# Substitutions in a minibinder against a halobacterial DUF234 protein

The target is a DUF234 domain-containing protein from Halobacteria, possibly just one domain of it.

Target sequence: RYGLNEPLFRFWFRYVYGQENKLAQLGDDAFEELIAPSFSDYMGQMFEIVCQNALPSLIPKTYHGIGYWWYKHHELDVVGLASDGTLVAGECKYTTRKMNEGDLADLERSAAQVDWTPPEGGKPTYHYCCFARSGFSDGLQAVAEERSDVSLFTPNDIVKE

Starting binder: DISLDPFFVKGVDEDDNVKPPGEGSNMALLLRFNGKAYLFVDDPDKDKVTKFTYDLSDPEDRKKYRKIKRDLEKFNQ

This is the structural model for those sequences.
Amino acid sequence: RYGLNEPLFRFWFRYVYGQENKLAQLGDDAFEELIAPSFSDYMGQMFEIVCQNALPSLIPKTYHGIGYWWYKHHELDVVGLASDGTLVAGECKYTTRKMNEGDLADLERSAAQVDWTPPEGGKPTYHYCCFARSGFSDGLQAVAEERSDVSLFTPNDIVKE
Amino acid sequence: DISLDPFFVKGVDEDDNVKPPGEGSNMALLLRFNGKAYLFVDDPDKDKVTKFTYDLSDPEDRKKYRKIKRDLEKFNQ
Repeated sequence: RYGLNEPLFRFWFRYVYGQENKLAQLGDDAFEELIAPSFSDYMGQMFEIVCQNALPSLIPKTYHGIGYWWYKHHELDVVGLASDGTLVAGECKYTTRKMNEGDLADLERSAAQVDWTPPEGGKPTYHYCCFARSGFSDGLQAVAEERSDVSLFTPNDIVKE
Repeated sequence: DISLDPFFVKGVDEDDNVKPPGEGSNMALLLRFNGKAYLFVDDPDKDKVTKFTYDLSDPEDRKKYRKIKRDLEKFNQ
């Protein structure tokens, strides 16, 4: 189950809050006039939330926390801090483009910036997840076949079961 | 009551038939608000959002809504 309160809250603040009177007057056409211009940005953010919520099923671990992370100019669309000392870092692309090796390299660089000490001390073990609407380059697929610390997921993988 | 549920679909046609998800799937949002239901289907390949509207007080629209919601849930178990 997706976090209904979080997506509903964002939808309400983005499209409804402060515009209730205009929405009541315009009816069904208000949604197209007020919502459609920025809807693809909202859908990208929604895809990130769906990926975060799917993470425990896709990479089974006991997580202390799962969410979005940023610091300075670095961002992680998904970060999971697992009790076994693994930092699971993910990049989400809801676009027409395939993710490639460069995207993985950027993800690795951003994950290295997270200041987290595992429960047992020392440095984290890293696991990298790529979530792409439109799939992955042949090169990135080959990397994931060779490396056990890289996982690739499409919407079809997310909706299984 | 208000609800907002995300789904992945290949598409939804003009007869309200849901195409199951696959490679390059589109995200759809099912919004239920103020006695109506709205399905927004975002197609990045076409840079287009398609809207389907159902008046839940209308028996014909209620039947269409129940069918499309059932199909969405079935394909996105």

All structures and changes in binding described here were predicted by computation, and none was confirmed by measurement.

## 1. P21Y/D42E

The predicted effect of P21Y/D42E was weaker binding, so the starting design remained the incumbent. Binder Pro21 had grazed target Asn156 and Val159, while Asp42 lay against target Met43 and made a backbone hydrogen bond with Tyr94. The variant could not be placed reliably on the target, leaving it unclear whether the bulkier ring or the longer acid was responsible.

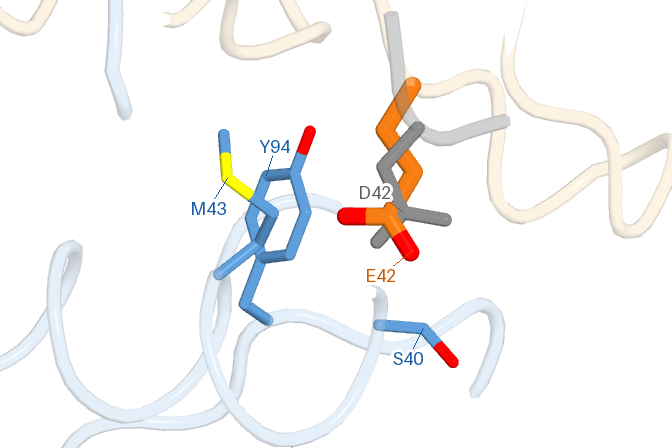
D42E near target Ser40, Met43 and Tyr94, with the old side chain gray, the new one orange and target residues blue. Only one of the repeated predictions is pictured each time, with dashes for its possible hydrogen bonds; the text goes by what most predictions agree on, which may be fewer bonds.

## 2. K51R

The modelled interaction gained strength with K51R, which became the incumbent. Lys51, on a binder strand, had formed a salt bridge with target Glu32 and a hydrogen bond to the Asp28 backbone. Arginine instead paired with the Asp28 side chain and rested against Phe31. Its broad guanidinium group may suit this mix of acidic and aromatic surface, although neighboring contacts also shifted and binder Lys36 lost its own bridge to Asp28.

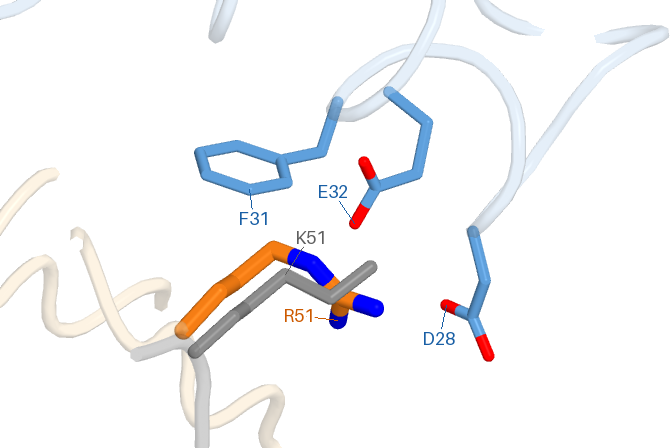
K51R beside target Asp28, Phe31 and Glu32.

## 3. S25V/L31I

Adding S25V/L31I was expected to weaken binding, and neither was kept. Valine preserved the binder loop's contacts with target Arg133 and Pro155. On the binder's sheet, however, Ile31 lost the contact leucine had made with target Phe11, and the Arg51 bridge to target Asp28 disappeared. This pointed toward position 31 without isolating it.

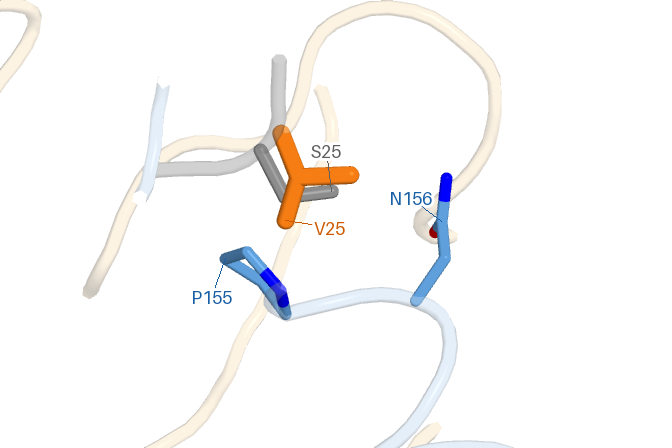
S25V near target Pro155 and Asn156.

## 4. E23D/P44V

E23D/P44V left the design a stronger predicted binder, and both were carried forward. In one binder loop, Asp23 brushed target Arg133, where glutamate had made no lasting contact. In another, Val44 kept proline's contacts with target Tyr94 and Arg133 and added Thr95. Fuller coverage of that target loop was a plausible explanation, though the two substitutions arrived together.

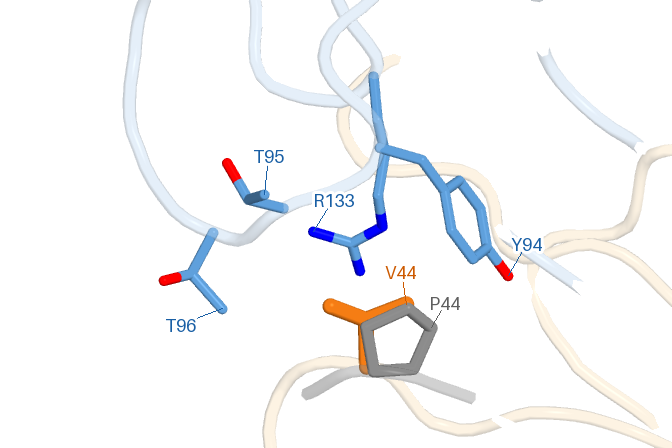
P44V beside target Tyr94, Thr95, Thr96 and Arg133.

## 5. F8A

Versus the incumbent, F8A was predicted to bind far worse and was discarded. Phe8, on the binder's first strand, had nestled among target Phe47, Val50, Pro155, Ile158 and Val159. With alanine, no dependable bound arrangement emerged. A methyl group cannot fill the space of a phenyl ring, so the binder had probably lost a hydrophobic anchor.

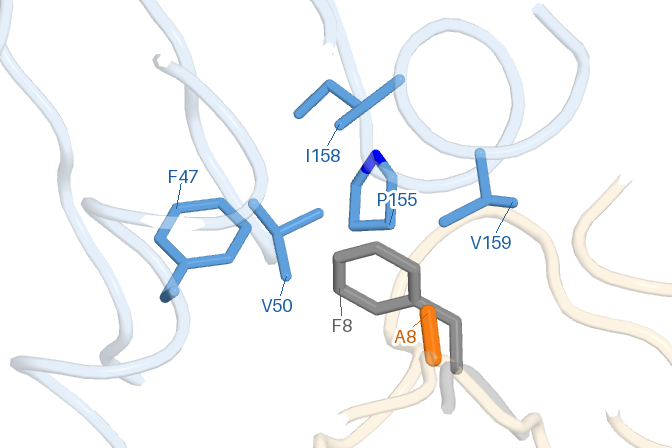
F8A among target Phe47, Val50, Pro155, Ile158 and Val159.

## 6. P6F/N26S

The expected result of P6F/N26S was weaker binding, so the incumbent stood. Binder Pro6 had touched target Met46 and Val50; phenylalanine left Val50 and spread across Pro7, Tyr42, Met43 and Met46. Meanwhile, the shorter Ser26 lost asparagine's hydrogen bond to target Arg133. Either an awkward ring or the missing bond could have outweighed the wider contact.

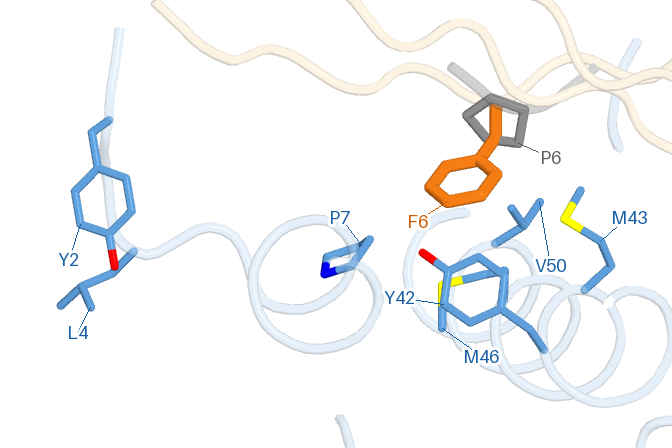
P6F with target residues including Pro7, Tyr42, Met43, Met46 and Val50.

## 7. F40L/V49M

The computed interaction strengthened with F40L/V49M, making this variant the incumbent. Both positions lay on binder strands facing target Phe31 and Phe39. Leu40 retained both contacts, while Met49 kept them and also reached Ala36. Binder Tyr38 regained contact with Phe31 as well. A smaller residue beside a longer, flexible one may have fitted this hydrophobic surface more closely, but neither was tested alone.

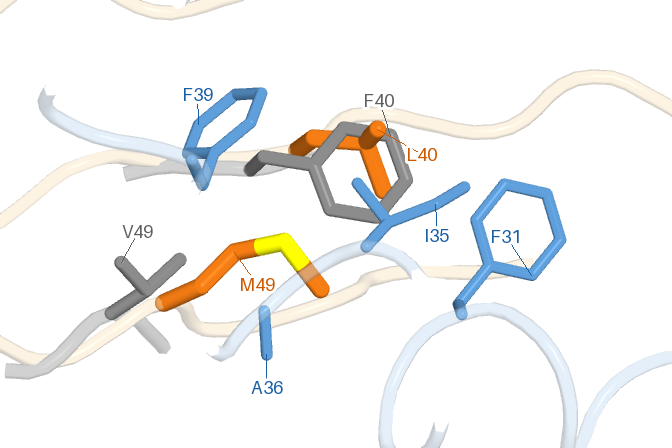
F40L/V49M against target Phe31, Ile35, Ala36 and Phe39.

## 8. V44A

Introducing V44A was expected to loosen binding, so valine stayed. Alanine still touched target Tyr94 and Arg133 but no longer reached Thr95, and contacts gained elsewhere did not compensate. This single substitution supported the idea that valine's extra bulk was useful against the target loop.

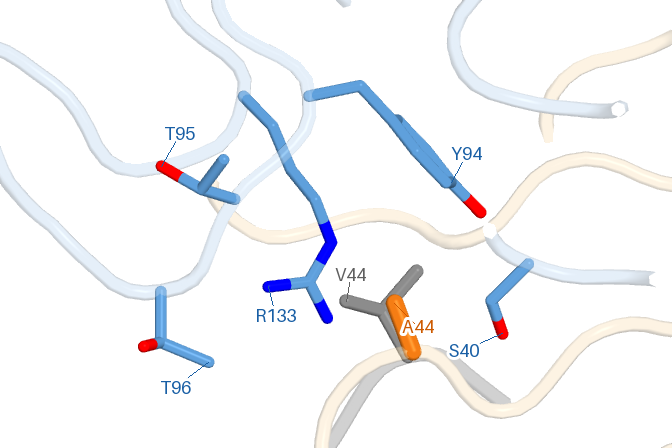
V44A near target Ser40, Tyr94, Thr95, Thr96 and Arg133.

## 9. V41I/R51N

V41I/R51N made for a weaker binder in the prediction and was dropped. Binder position 41 only skimmed target Phe39 with either side chain. In the incumbent, Arg51 lay against target Asp28 and Phe31, with its salt bridge now going to Glu32. Short, neutral asparagine lost that bridge and hardly reached the surface, while binder Met49 slipped off Phe31. Losing arginine therefore seemed the likelier cause.

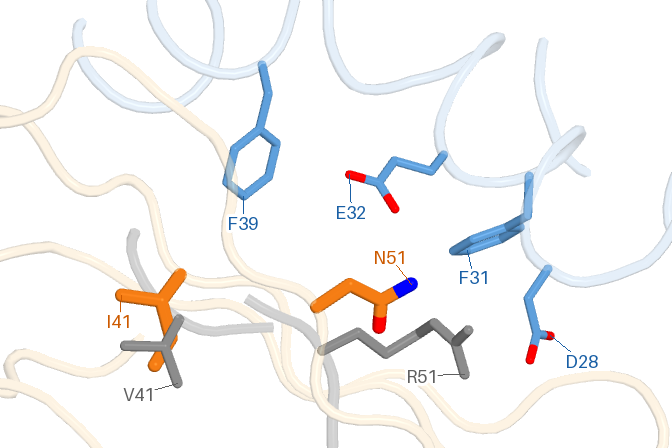
V41I/R51N with target Asp28, Phe31, Glu32 and Phe39.

## 10. L4P/S25A

Compared with the incumbent, L4P/S25A was predicted to bind about equally well and was not adopted. Proline gave up most of binder Leu4's contact with target Leu8 and Phe11, apparently at little cost. Ala25 kept the contact with target Pro155 and the backbone hydrogen bond to Arg133, which needed no serine hydroxyl.

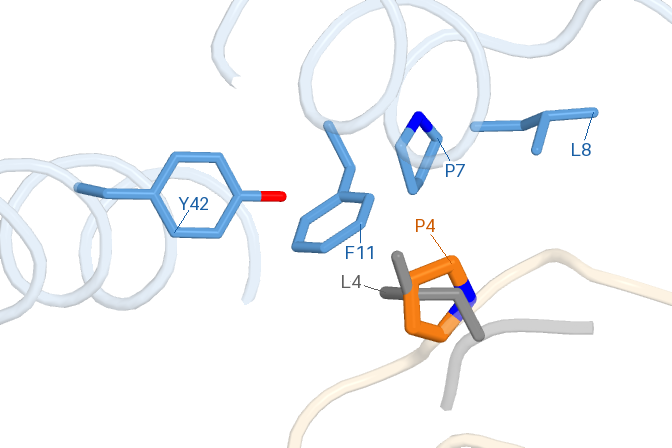
L4P near target Pro7, Leu8, Phe11 and Tyr42.

## 11. P6I/G24A

The predicted effect of P6I/G24A was stronger binding, and the pair joined the incumbent. Binder Pro6 had by then only a glancing contact with target Val50, whereas isoleucine sat against Pro7, Met46 and Val50. Ala24 lost the backbone hydrogen bonds that glycine had made with target Arg133. The gain thus seemed more likely to come from isoleucine, which suits both a strand and a nonpolar patch, though its effect was not isolated.

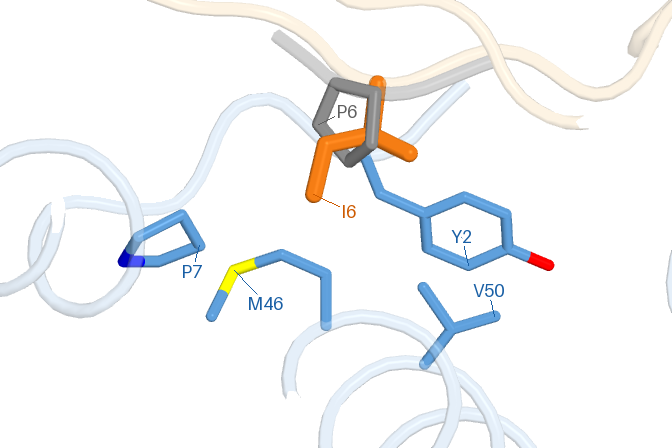
P6I among target Tyr2, Pro7, Met46 and Val50.

## 12. L4G

The modelled interaction roughly kept its strength with L4G, and the incumbent was retained. Binder Leu4 had covered target Pro7, Leu8 and Phe11, while glycine merely brushed Leu8. Together with the proline variant, this suggested that these contacts near the binder's N-terminus contributed little.

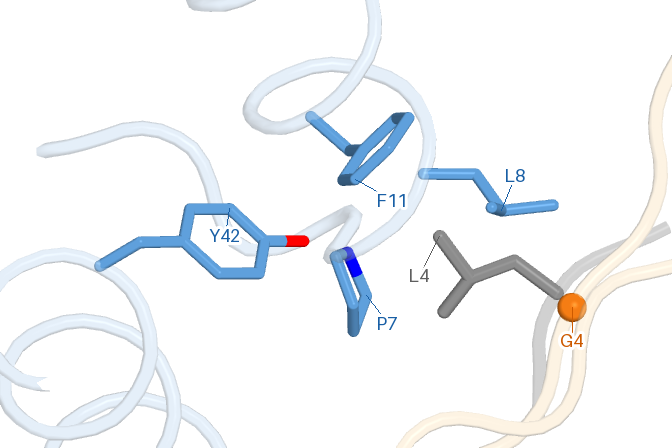
L4G near target Pro7, Leu8, Phe11 and Tyr42.

## 13. D42N/E73D

Adding D42N/E73D was expected to make little difference, and neither was kept. Binder Asn42 preserved aspartate's contacts with target Phe39, Met43 and Tyr94, including the Tyr94 hydrogen bond, and added a bond to Ser40. A negative charge therefore seemed unnecessary there. Position 73, on the binder's helix, made no sustained target contact with either residue.

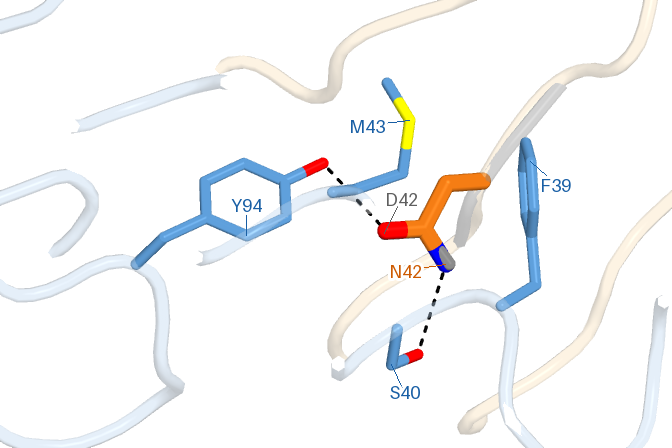
D42N beside target Phe39, Ser40, Met43 and Tyr94.

## 14. D23G

D23G left an about equally good predicted binder, so aspartate stayed. Binder Asp23 had come to form a hydrogen bond with target Thr154; glycine lost it and only skirted Arg133 and Pro155. The bond was apparently dispensable, perhaps because water competes well for polar groups on a loop.

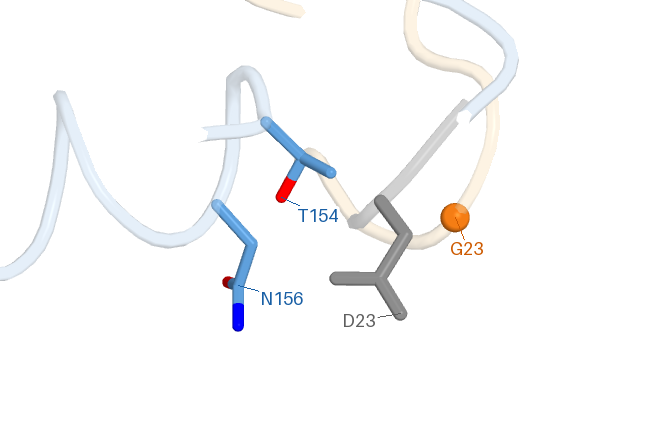
D23G near target Thr154 and Asn156.

## 15. G22K/L31S

Against the incumbent, G22K/L31S was predicted to bind far worse and was rejected. Binder Gly22 had shared a backbone hydrogen bond with target Asn156, which vanished with lysine, possibly because the loop needed glycine's flexibility. Small, polar Ser31 lost most of leucine's contact with target Phe11 and Phe31, and binder Tyr38 lost its hydrogen bond to target Asp28. Either substitution, or both, could have done the damage.

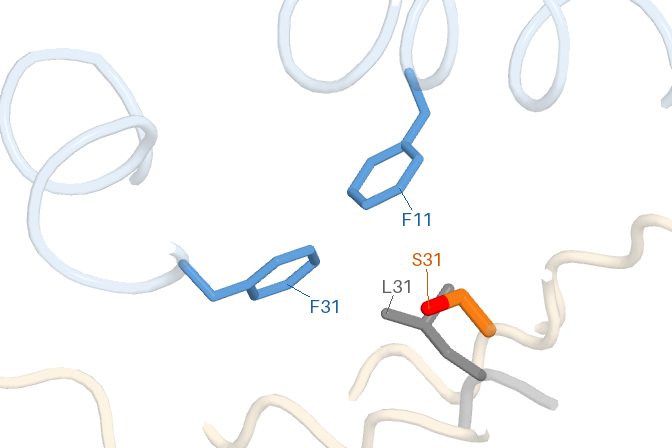
L31S facing target Phe11 and Phe31.

## 16. D47S

With D47S, binding was predicted to be neither stronger nor weaker, and the incumbent stood. Asp47, on a binder strand, had only grazed target Ser40, and serine made no persistent contact, consistent with a peripheral position.

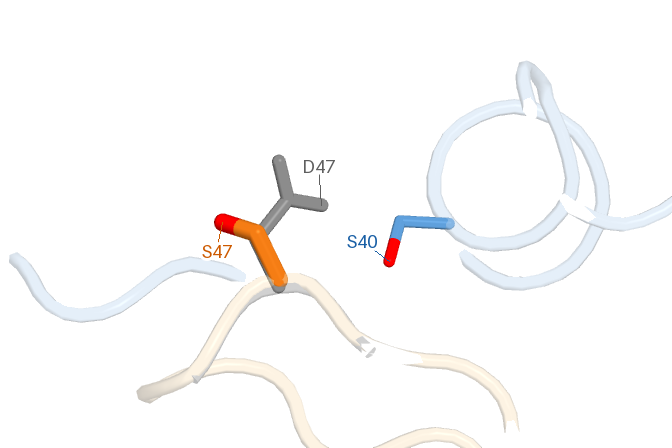
D47S near target Ser40.

## The final design and what the target wants

The best design was variant 11, which carried P6I/E23D/G24A/F40L/P44V/V49M/K51R and was predicted to bind far better than the start, with a confidently modelled interface.

Final binder: DISLDIFFVKGVDEDDNVKPPGDASNMALLLRFNGKAYLLVDDVDKDKMTRFTYDLSDPEDRKKYRKIKRDLEKFNQ

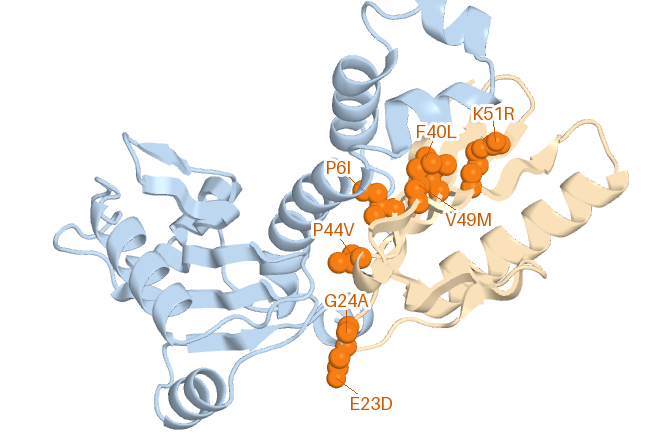
The final complex, with the target pale blue, the binder pale orange and side chains that differ from the start as orange spheres.

The predictions favored a hydrophobic binder sheet laid across the target's helices. The clearest need was a large nonpolar side chain at binder position 8, where phenylalanine filled the site around target Phe47, Val50 and Ile158. Aliphatic residues suited the rest: Ile6 against target Met46 and Val50, Leu31 against Phe11 and Phe31, and Leu40 and Met49 against Phe31 and Phe39, although this evidence came from paired substitutions. Binder Met27 and Leu29 also lay in this core but were never varied.

Around that core, single substitutions favored arginine at binder position 51, beside target Asp28 and Glu32, and valine over alanine at 44, against target Tyr94 and Thr95. The final model also used binder Gly22, Asn26 and Asp42 for hydrogen bonds to target Asn156, Arg133 and Tyr94, respectively. Binder positions 4, 23, 47 and 73 tolerated change, as did alanine at 25 and asparagine at 42.

The predictions argued most directly against shrinking binder Phe8 or Val44. Less certainly, they discouraged replacing Gly22, Asn26, Leu31 or Arg51, and putting larger side chains at 21 or 42 or an aromatic ring at 6.